The target is a KTSC domain-containing protein from Sutterella.

Target sequence: MNRKPIHRGGILSAGYDPTRRWLDVEFDTHRVLRCENVGPEAASSFLRSASPFGYWKDEIEENYVVREISRAESEKERPIEKKGVDALKALFGE

Starting nanobody (both chains are numbered sequentially): QVQLVESGGGLVQAGGSLRLSCAASGRTFEIFAMGWFRQAQGKEREFVATINWSGGLTYYTNSVKGRFTISRDDATNTVYLQMNSLKPEDTAIYYCAAQLRGGDGRYKREESYDYWGQGTQVTVSS

Predicted starting complex, target first:
């Protein structure tokens, strides 16, 4: 899955895989926690929250199975960088 | 479909121990987590413990931490609840439950569990 930047409340990024029902949250310690069997409504509420760490503490951390995932697992699911798109635009005159 | 069969309940004196078993059969590959709930007479059914099926992570309600241990045996698709240092307050019908991937997903919520056993009575005398 691709994580989106957040950079608020000690959370650097988060993403959701609706097929596997994984919500991955990267913290400012660079640890990535995978919350399992998370429904799309709960994931959407977290990702849109004005206070994502507060939502994490109140609604996610103690209610879902949570495990730390390795850096290798985290890296193959990094957000897609926009640099490749910008390079293509430059090549084709955009 | 999943079927759950519980065993191991009974009468025990305070400070004693019991081991509950829950054998799962049917489409057990679909199980995400299995857990135990209990219901004392006149009270709401409450979460006791859960174990996720793939990773062996365990979760407990605060009142049983350090006294109860949930475990599983993959070969027999059986989940156990070892209950030590039992107190009269632990007297209840204990239910085994299985959560499939999907739905609400919250392991403390009975609404997140798709299959239930018949319940087994545990009575702790003072």
């Amino acid at each position: 899955m691709n994580r989106k930047p957040i950079h608020r409340g000690g959370i650097l990024s988060a993403g959701y895989d609706p097929t596997r029902r994984w919500l991955d949250v990267e913290f400012d310690t660079h640890r990535v926690l995978r919350c399992e069997n998370v429904g799309p409504e709960a994931a959407s509420s977290f990702l849109r929250s004005a206070s994502p760490f507060g939502y994490w503490k109140d609604e996610i951390e103690e209610n879902y199975v949570v495990r730390e995932i390795s850096r290798a697992e985290s890296e193959k699911e990094r957000p897609i960088e926009k640099k490749g798109v910008d390079a293509l635009k430059a090549l084709f005159g955009e | 479909q999943v079927q759950l069969v519980e065993s191991g309940g009974g009468l025990v004196q305070a400070g004693g121990s019991l081991r509950l078993s829950c054998a799962a059969s049917g489409r057990t590959f679909e199980i995400f987590a299995m857990g135990w709930f209990r219901q004392a007479q006149g009270k709401e059914r409450e979460f006791v413990a859960t174990i996720n099926w793939s990773g062996g992570l365990t979760y407990y309600t605060n009142s049983v931490k350090g006294r109860f241990t949930i475990s599983r045996d993959d070969a027999t698709n059986t989940v156990y609840l070892q209950m030590n240092s039992l107190k009269p307050e632990d007297t209840a019908i204990y239910y085994c439950a299985a959560q499939l991937r999907g739905g609400d997903g919250r392991y403390k919520r009975e609404e997140s569990y798709d299959y239930w056993g018949q319940g087994t009575q545990v009575t702790v005398s003072s």

All structures and binding effects here are computed predictions, not experimental findings.

## Variant 1: R101D/R106Y

Taken together, R101D/R106Y appear to strongly disfavor binding. Both arginines belong to the binder's CDR3: R101 lies against target R21, and R106 against target N63 and Y64. The variant cannot be placed reliably on the target. Losing these long, positively charged side chains may be the cause, but their effects cannot be separated.

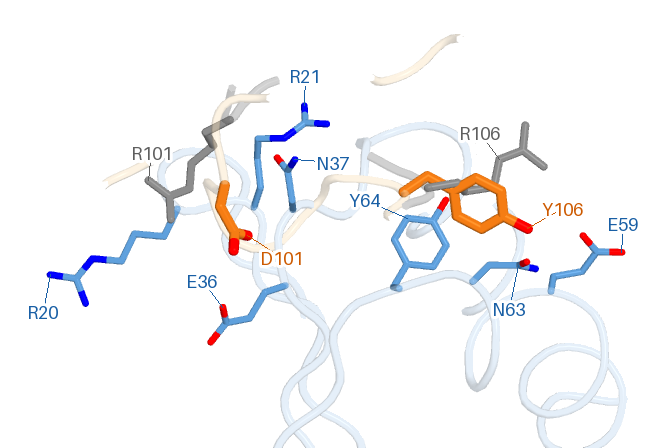
R101D/R106Y laid onto the earlier pose near target R21, N63 and Y64, with old side chains gray, new ones orange and target residues blue. Dashes in these pictures mark polar contacts in a single prediction; the description keeps to bonds found in a majority of the models.

## Variant 2: L57Y/D104N

Predicted binding after L57Y/D104N is far worse than that of the working design. Binder L57, in CDR2, only grazes target V65, V66 and R67, while D104, in CDR3, brushes target R21, N37, G39 and Y64. No dependable binding mode emerges for the variant, and such light contacts do not explain so large a loss.

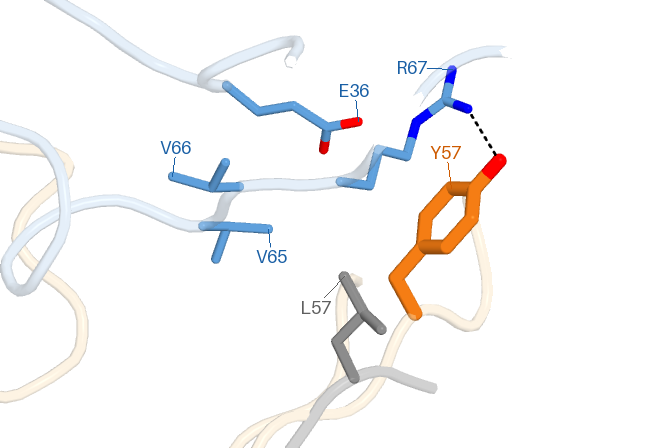
L57Y beside target E36, V65, V66 and R67.

## Variant 3: D104N/Y107G

D104N/Y107G is likely to be highly detrimental to binding. Binder Y107, in CDR3, rests against target E62, N63 and Y64, hydrogen-bonds to the E62 backbone, and pairs its own backbone with that of N63. The variant's placement is uncertain. Glycine removes the ring and loosens the chain, a plausible cost, although the accompanying D104N may also contribute.

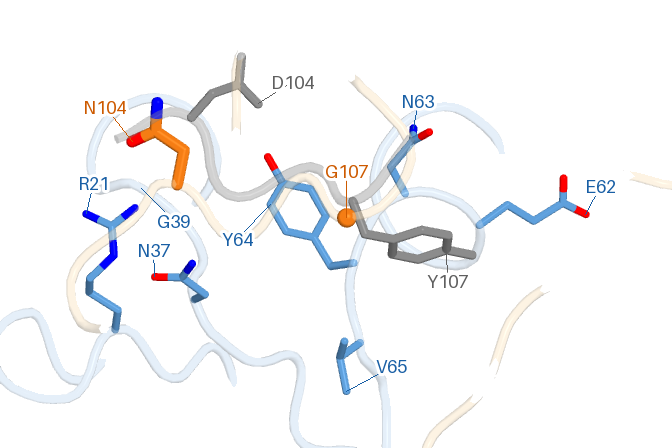
D104N/Y107G laid onto the earlier pose, with target R21, N37 and E62 through V65.

## Variant 4: L100N

With L100N, affinity for the target will probably decrease. The leucine, in the binder's CDR3, makes only glancing contact with target N37, whereas the asparagine hydrogen-bonds to it through the backbone. That added bond leaves the loss unexplained. Perhaps the hydrophobic leucine helps support the loop itself.

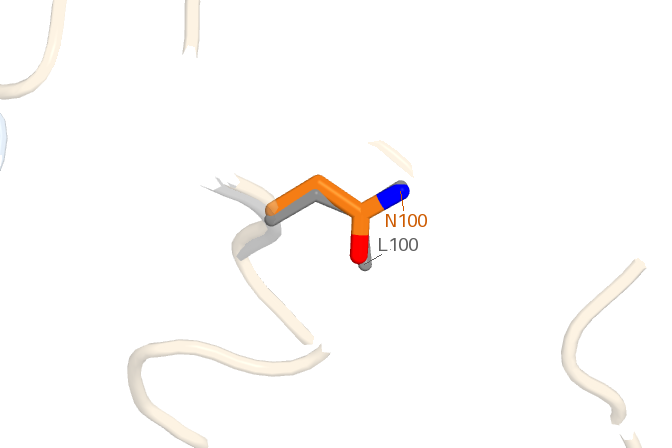
L100N, with the old binder laid onto the new pose and no target residue near enough to draw.

## Variant 5: R101P

The binder with R101P should bind less avidly than the working design. Arginine lies along target R21, but proline merely skims R21 and N37. Two arginines can stack despite their like charges, so lost contact may explain the decline. Proline also constrains the CDR3 backbone.

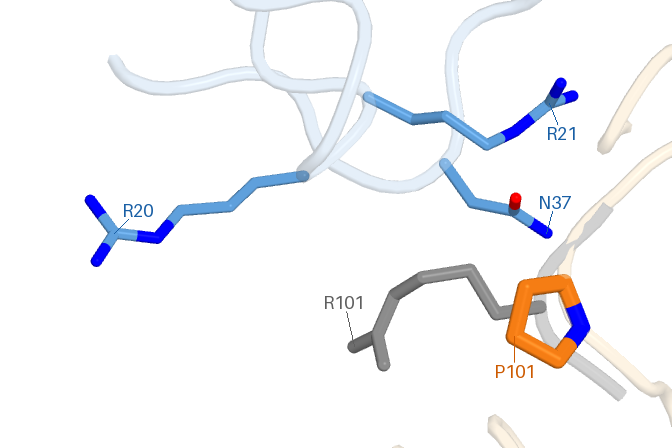
R101P near target R20, R21 and N37.

## Variant 6: G103A/D104G

Modelled binding, given G103A/D104G, drops sharply. Binder G103 originally hydrogen-bonds through its backbone to target R21, and D104 sits lightly against the target beside it. The variant finds no convincing position. Glycine allows backbone angles that other residues resist, so shifting it along the loop may distort the turn, though neither substitution can be singled out.

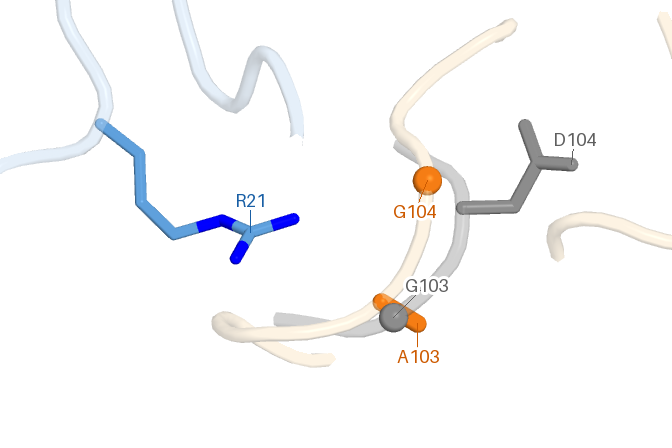
G103A/D104G beside target R21.

## Variant 7: Y59E

Taken on its own, Y59E appears to disfavor binding heavily. The tyrosine, in the binder's CDR2, covers target V65 and hydrogen-bonds to the backbone of V66. With glutamate, the complex has no trustworthy arrangement. The likely reason is that a flexible, charged side chain cannot replace a ring that both shields a valine and positions a hydroxyl group.

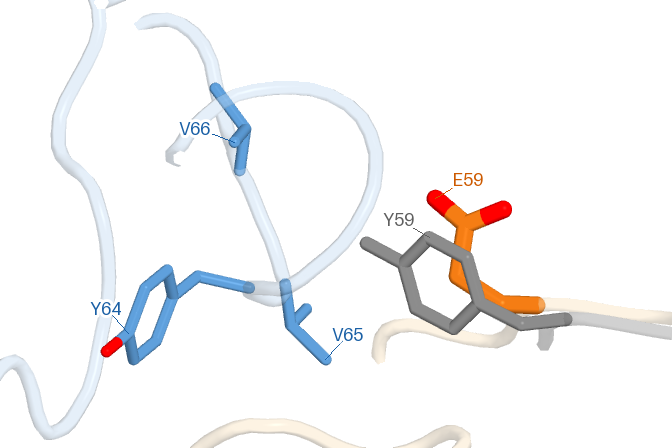
Y59E beside target Y64, V65 and V66.

## Variant 8: A33L/Y107F

Binding after A33L/Y107F is predicted to be better than that of the working design. In the binder's CDR1, A33 has no consistent target contact, while leucine reaches target V65. F107 gives up the tyrosine's hydrogen bond to the E62 backbone, yet keeps the ring against target E62, N63 and Y64 and the backbone pairing with N63. Elsewhere, binder G105 gains a backbone-to-backbone bond with target N37, and R106 loses contact with N63.

Extra hydrophobic cover for V65 is a reasonable explanation, but neither substitution is tested alone. Both are carried forward in the new working design.

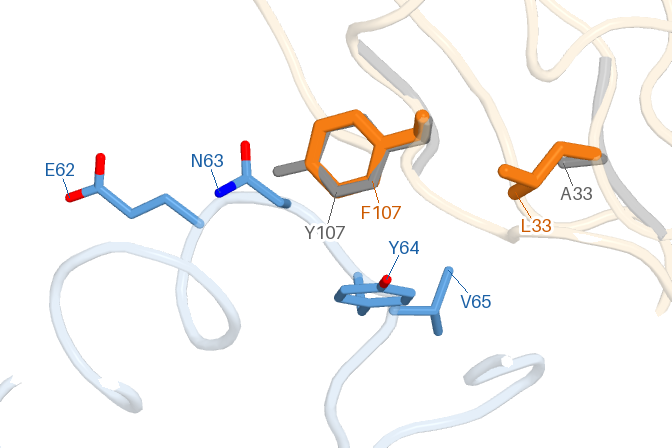
A33L/Y107F with target E62, N63, Y64 and V65, the old binder laid onto the new pose.

## Variant 9: Y59I/R101M

Relative to the new working design, Y59I/R101M is likely to be very harmful to binding. Binder Y59 still engages target V65 and V66, while R101 now just brushes target N37. The variant's position is unresolved. Isoleucine is hydrophobic but lacks tyrosine's reach and hydroxyl, which may matter, although R101M could share the cost.

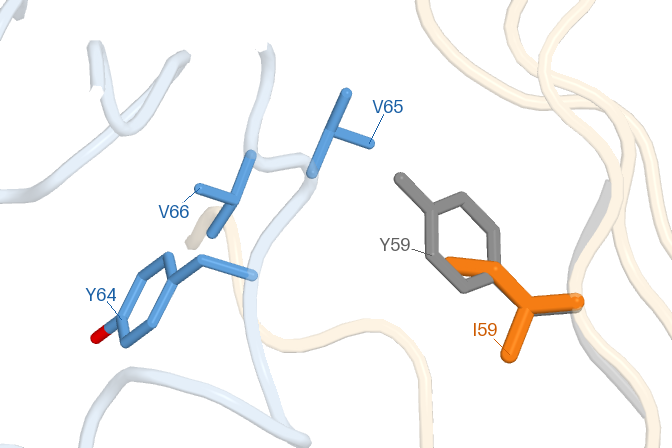
Y59I laid onto the earlier pose beside target Y64, V65 and V66.

## Variant 10: Y59Q

With Y59Q, affinity will probably fall steeply. Glutamine keeps neither the tyrosine's contact with target V65 nor its bond to the V66 backbone. Binder L57 now meets V65, apparently without compensating. Because glutamine is neutral, unwanted charge seems unlikely to be the whole problem at this position.

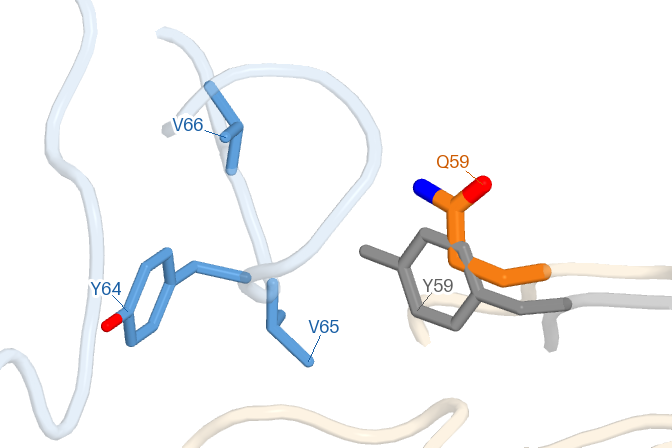
Y59Q beside target Y64, V65 and V66.

## Variant 11: F29M/D104F

The binder with F29M/D104F is expected to bind less avidly than the working design. Neither residue at CDR1 position 29 holds a target contact. Binder D104, which in the working design hydrogen-bonds to target Y64, gives way to a ring lying against target R21, N37 and G39. The backbone bond to N37 shifts from binder G102 to G103, and R106 regains target N63. Added bulk may be a poor trade for the polar contact, though F29M could also act indirectly.

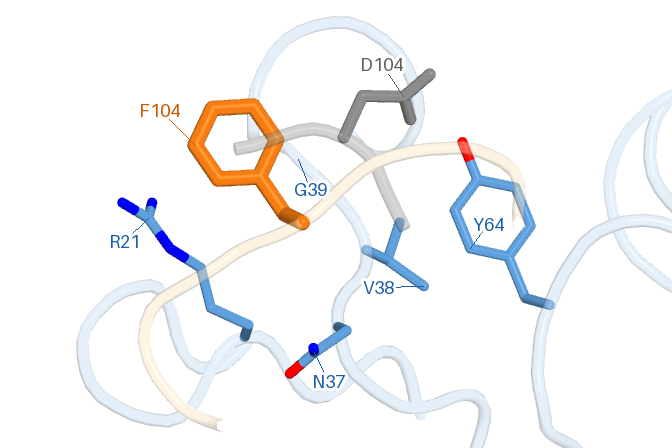
D104F among target R21, N37, V38, G39 and Y64.

## Variant 12: G103N/D104F

Predicted binding, given G103N/D104F, drops far below that of the working design. Binder G103 bonds through its backbone to target R21, whereas N103 bonds to N37 instead. F104 again loses the bond to target Y64 and lies against R21, N37 and G39, now reaching P40 too. Binder G102 loses its bond to N37, and R106 regains N63. The steeper decline than with F29M/D104F suggests, without isolating it, a cost of replacing G103.

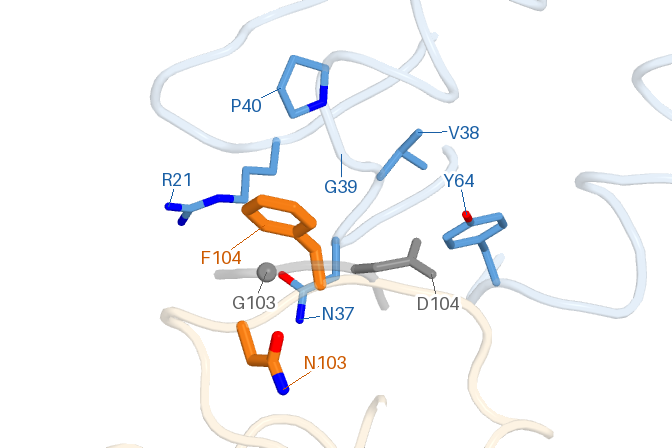
G103N/D104F near target R21, N37, G39, P40 and Y64.

## Variant 13: G102Y/G105Y

Taken as a pair, G102Y/G105Y appear to greatly disfavor binding. Both CDR3 glycines hydrogen-bond to target N37 through their backbones. With tyrosines there, no credible docking is found. Large rings plausibly prevent the close approach these bonds need, though either one might be responsible.

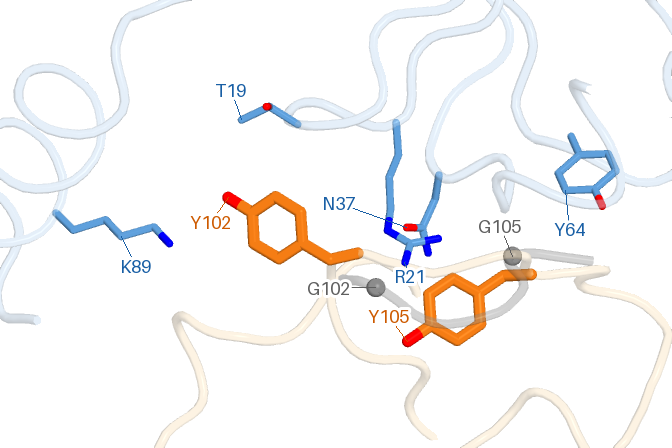
G102Y/G105Y laid onto the earlier pose near target R21, N37 and Y64.

## Variant 14: Y59P

Computed binding after Y59P is much worse than that of the working design. Proline makes no lasting target contact, so the tyrosine's hold on V65 and V66 disappears. Binder L100 and G105 also lose backbone bonds to target N37. Acidic, neutral polar and nonpolar replacements all fare badly here, suggesting that the ring and its hydroxyl help anchor the wider interface.

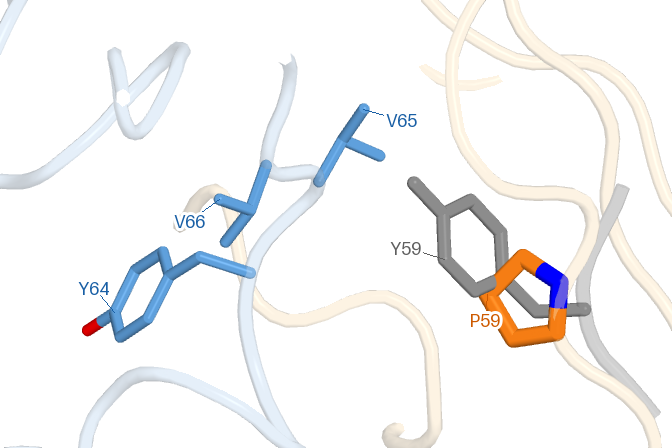
Y59P beside target Y64, V65 and V66.

## Variant 15: F29D

F29D is likely, relative to the working design, to be about neutral for binding. Neither phenylalanine nor aspartate at this CDR1 position touches the target consistently, which probably explains why such a drastic chemical change matters so little. The working design keeps F29.

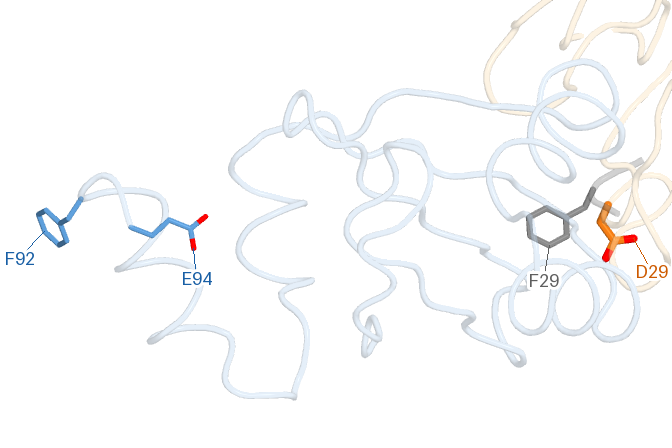
F29D with target F92 and E94.

## Variant 16: R106Y/F107N

With R106Y/F107N, affinity will probably decrease a great deal. In the working design, binder R106 forms a salt bridge with target E59 and leans on Y64, while F107 lies along target E62, N63 and Y64. The variant cannot be positioned with any certainty. Tyrosine lacks the arginine's charge and asparagine lacks the phenylalanine's broad face, so either or both may undo the grip on this target loop.

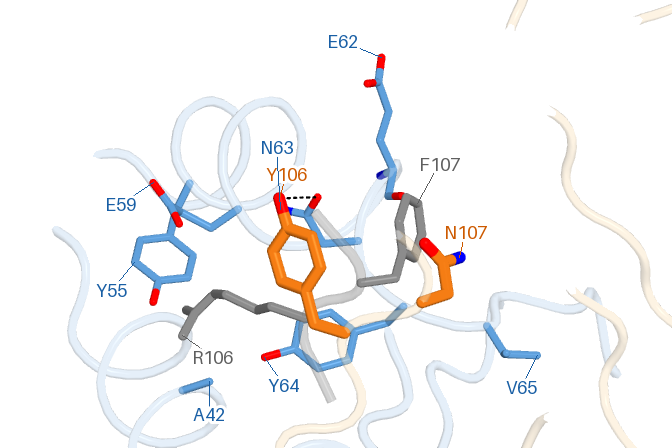
R106Y/F107N near target E59, E62, N63 and Y64.

## Variant 17: N52R

The binder with N52R should bind more avidly than the working design. N52, in CDR2, has no persistent target contact in that design, but the longer arginine forms a salt bridge with target E36. It also comes close to the positively charged target R67, and the attraction seems to outweigh that repulsion. Binder R106 regains target N63, while G105 loses its backbone bond with N37. N52R is kept.

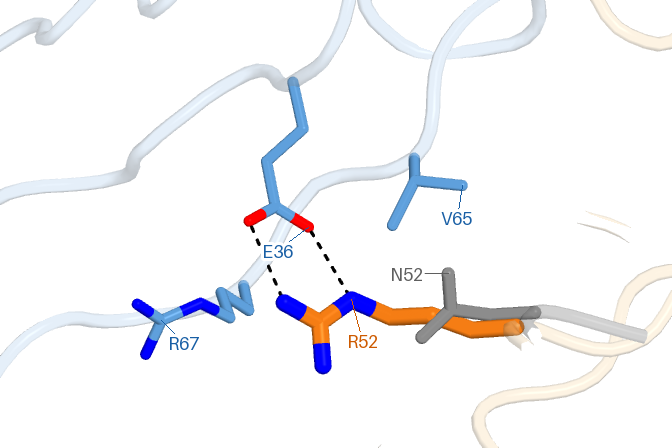
N52R beside target E36, V65 and R67.

## The resulting design

The best design overall carries A33L/N52R/Y107F. It is predicted to bind far better than the starting nanobody, and its interface is modelled with confidence.

Final sequence: QVQLVESGGGLVQAGGSLRLSCAASGRTFEIFLMGWFRQAQGKEREFVATIRWSGGLTYYTNSVKGRFTISRDDATNTVYLQMNSLKPEDTAIYYCAAQLRGGDGRFKREESYDYWGQGTQVTVSS

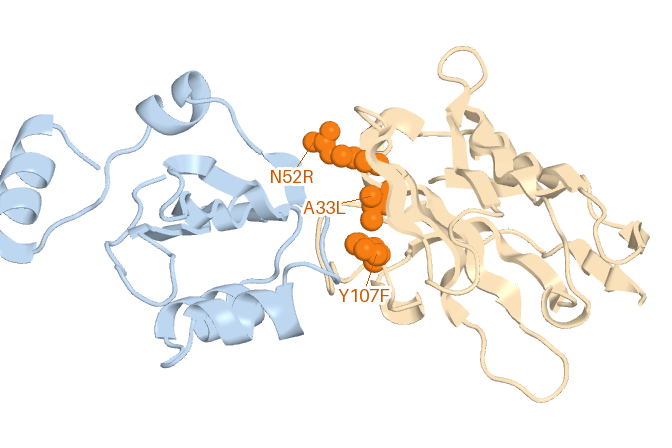
The whole final complex, with the target pale blue, the binder pale orange and side chains that differ from the start as orange spheres.

## What this target wants from a binder

Around target V65, the predictions favor hydrophobic cover from binder F32, L33 and Y59. Tyrosine at 59, which also bonds to the V66 backbone, is the clearest requirement, since every variant replacing it fares far worse. Nearby, arginine at binder position 52 is favored, pairing with target E36 despite the neighboring R67.

At target R21 and N37, the predictions favor a close approach by the CDR3 backbone. Binder L100, G102 and G103 supply backbone hydrogen bonds, Q99 also bonds to N37, and R101 lies against R21. Leucine at 100 is preferred to asparagine, and arginine at 101 to proline. The glycine-rich stretch from 102 to 105, including D104, seems best left intact, although it is only ever altered through paired substitutions.

Along the target loop from E62 to Y64, the favored arrangement is R106 against N63 and Y64, an aromatic ring at 107 whose hydroxyl appears dispensable, and K108 in a salt bridge with E62. Binder position 29 makes no steady contact and accepts aspartate.

The predictions argue against replacing Y59, crowding the CDR3 glycines, or giving up R106 or the ring at 107. They favor keeping these contacts while extending side chains that fall short of the target toward partners of matching chemistry.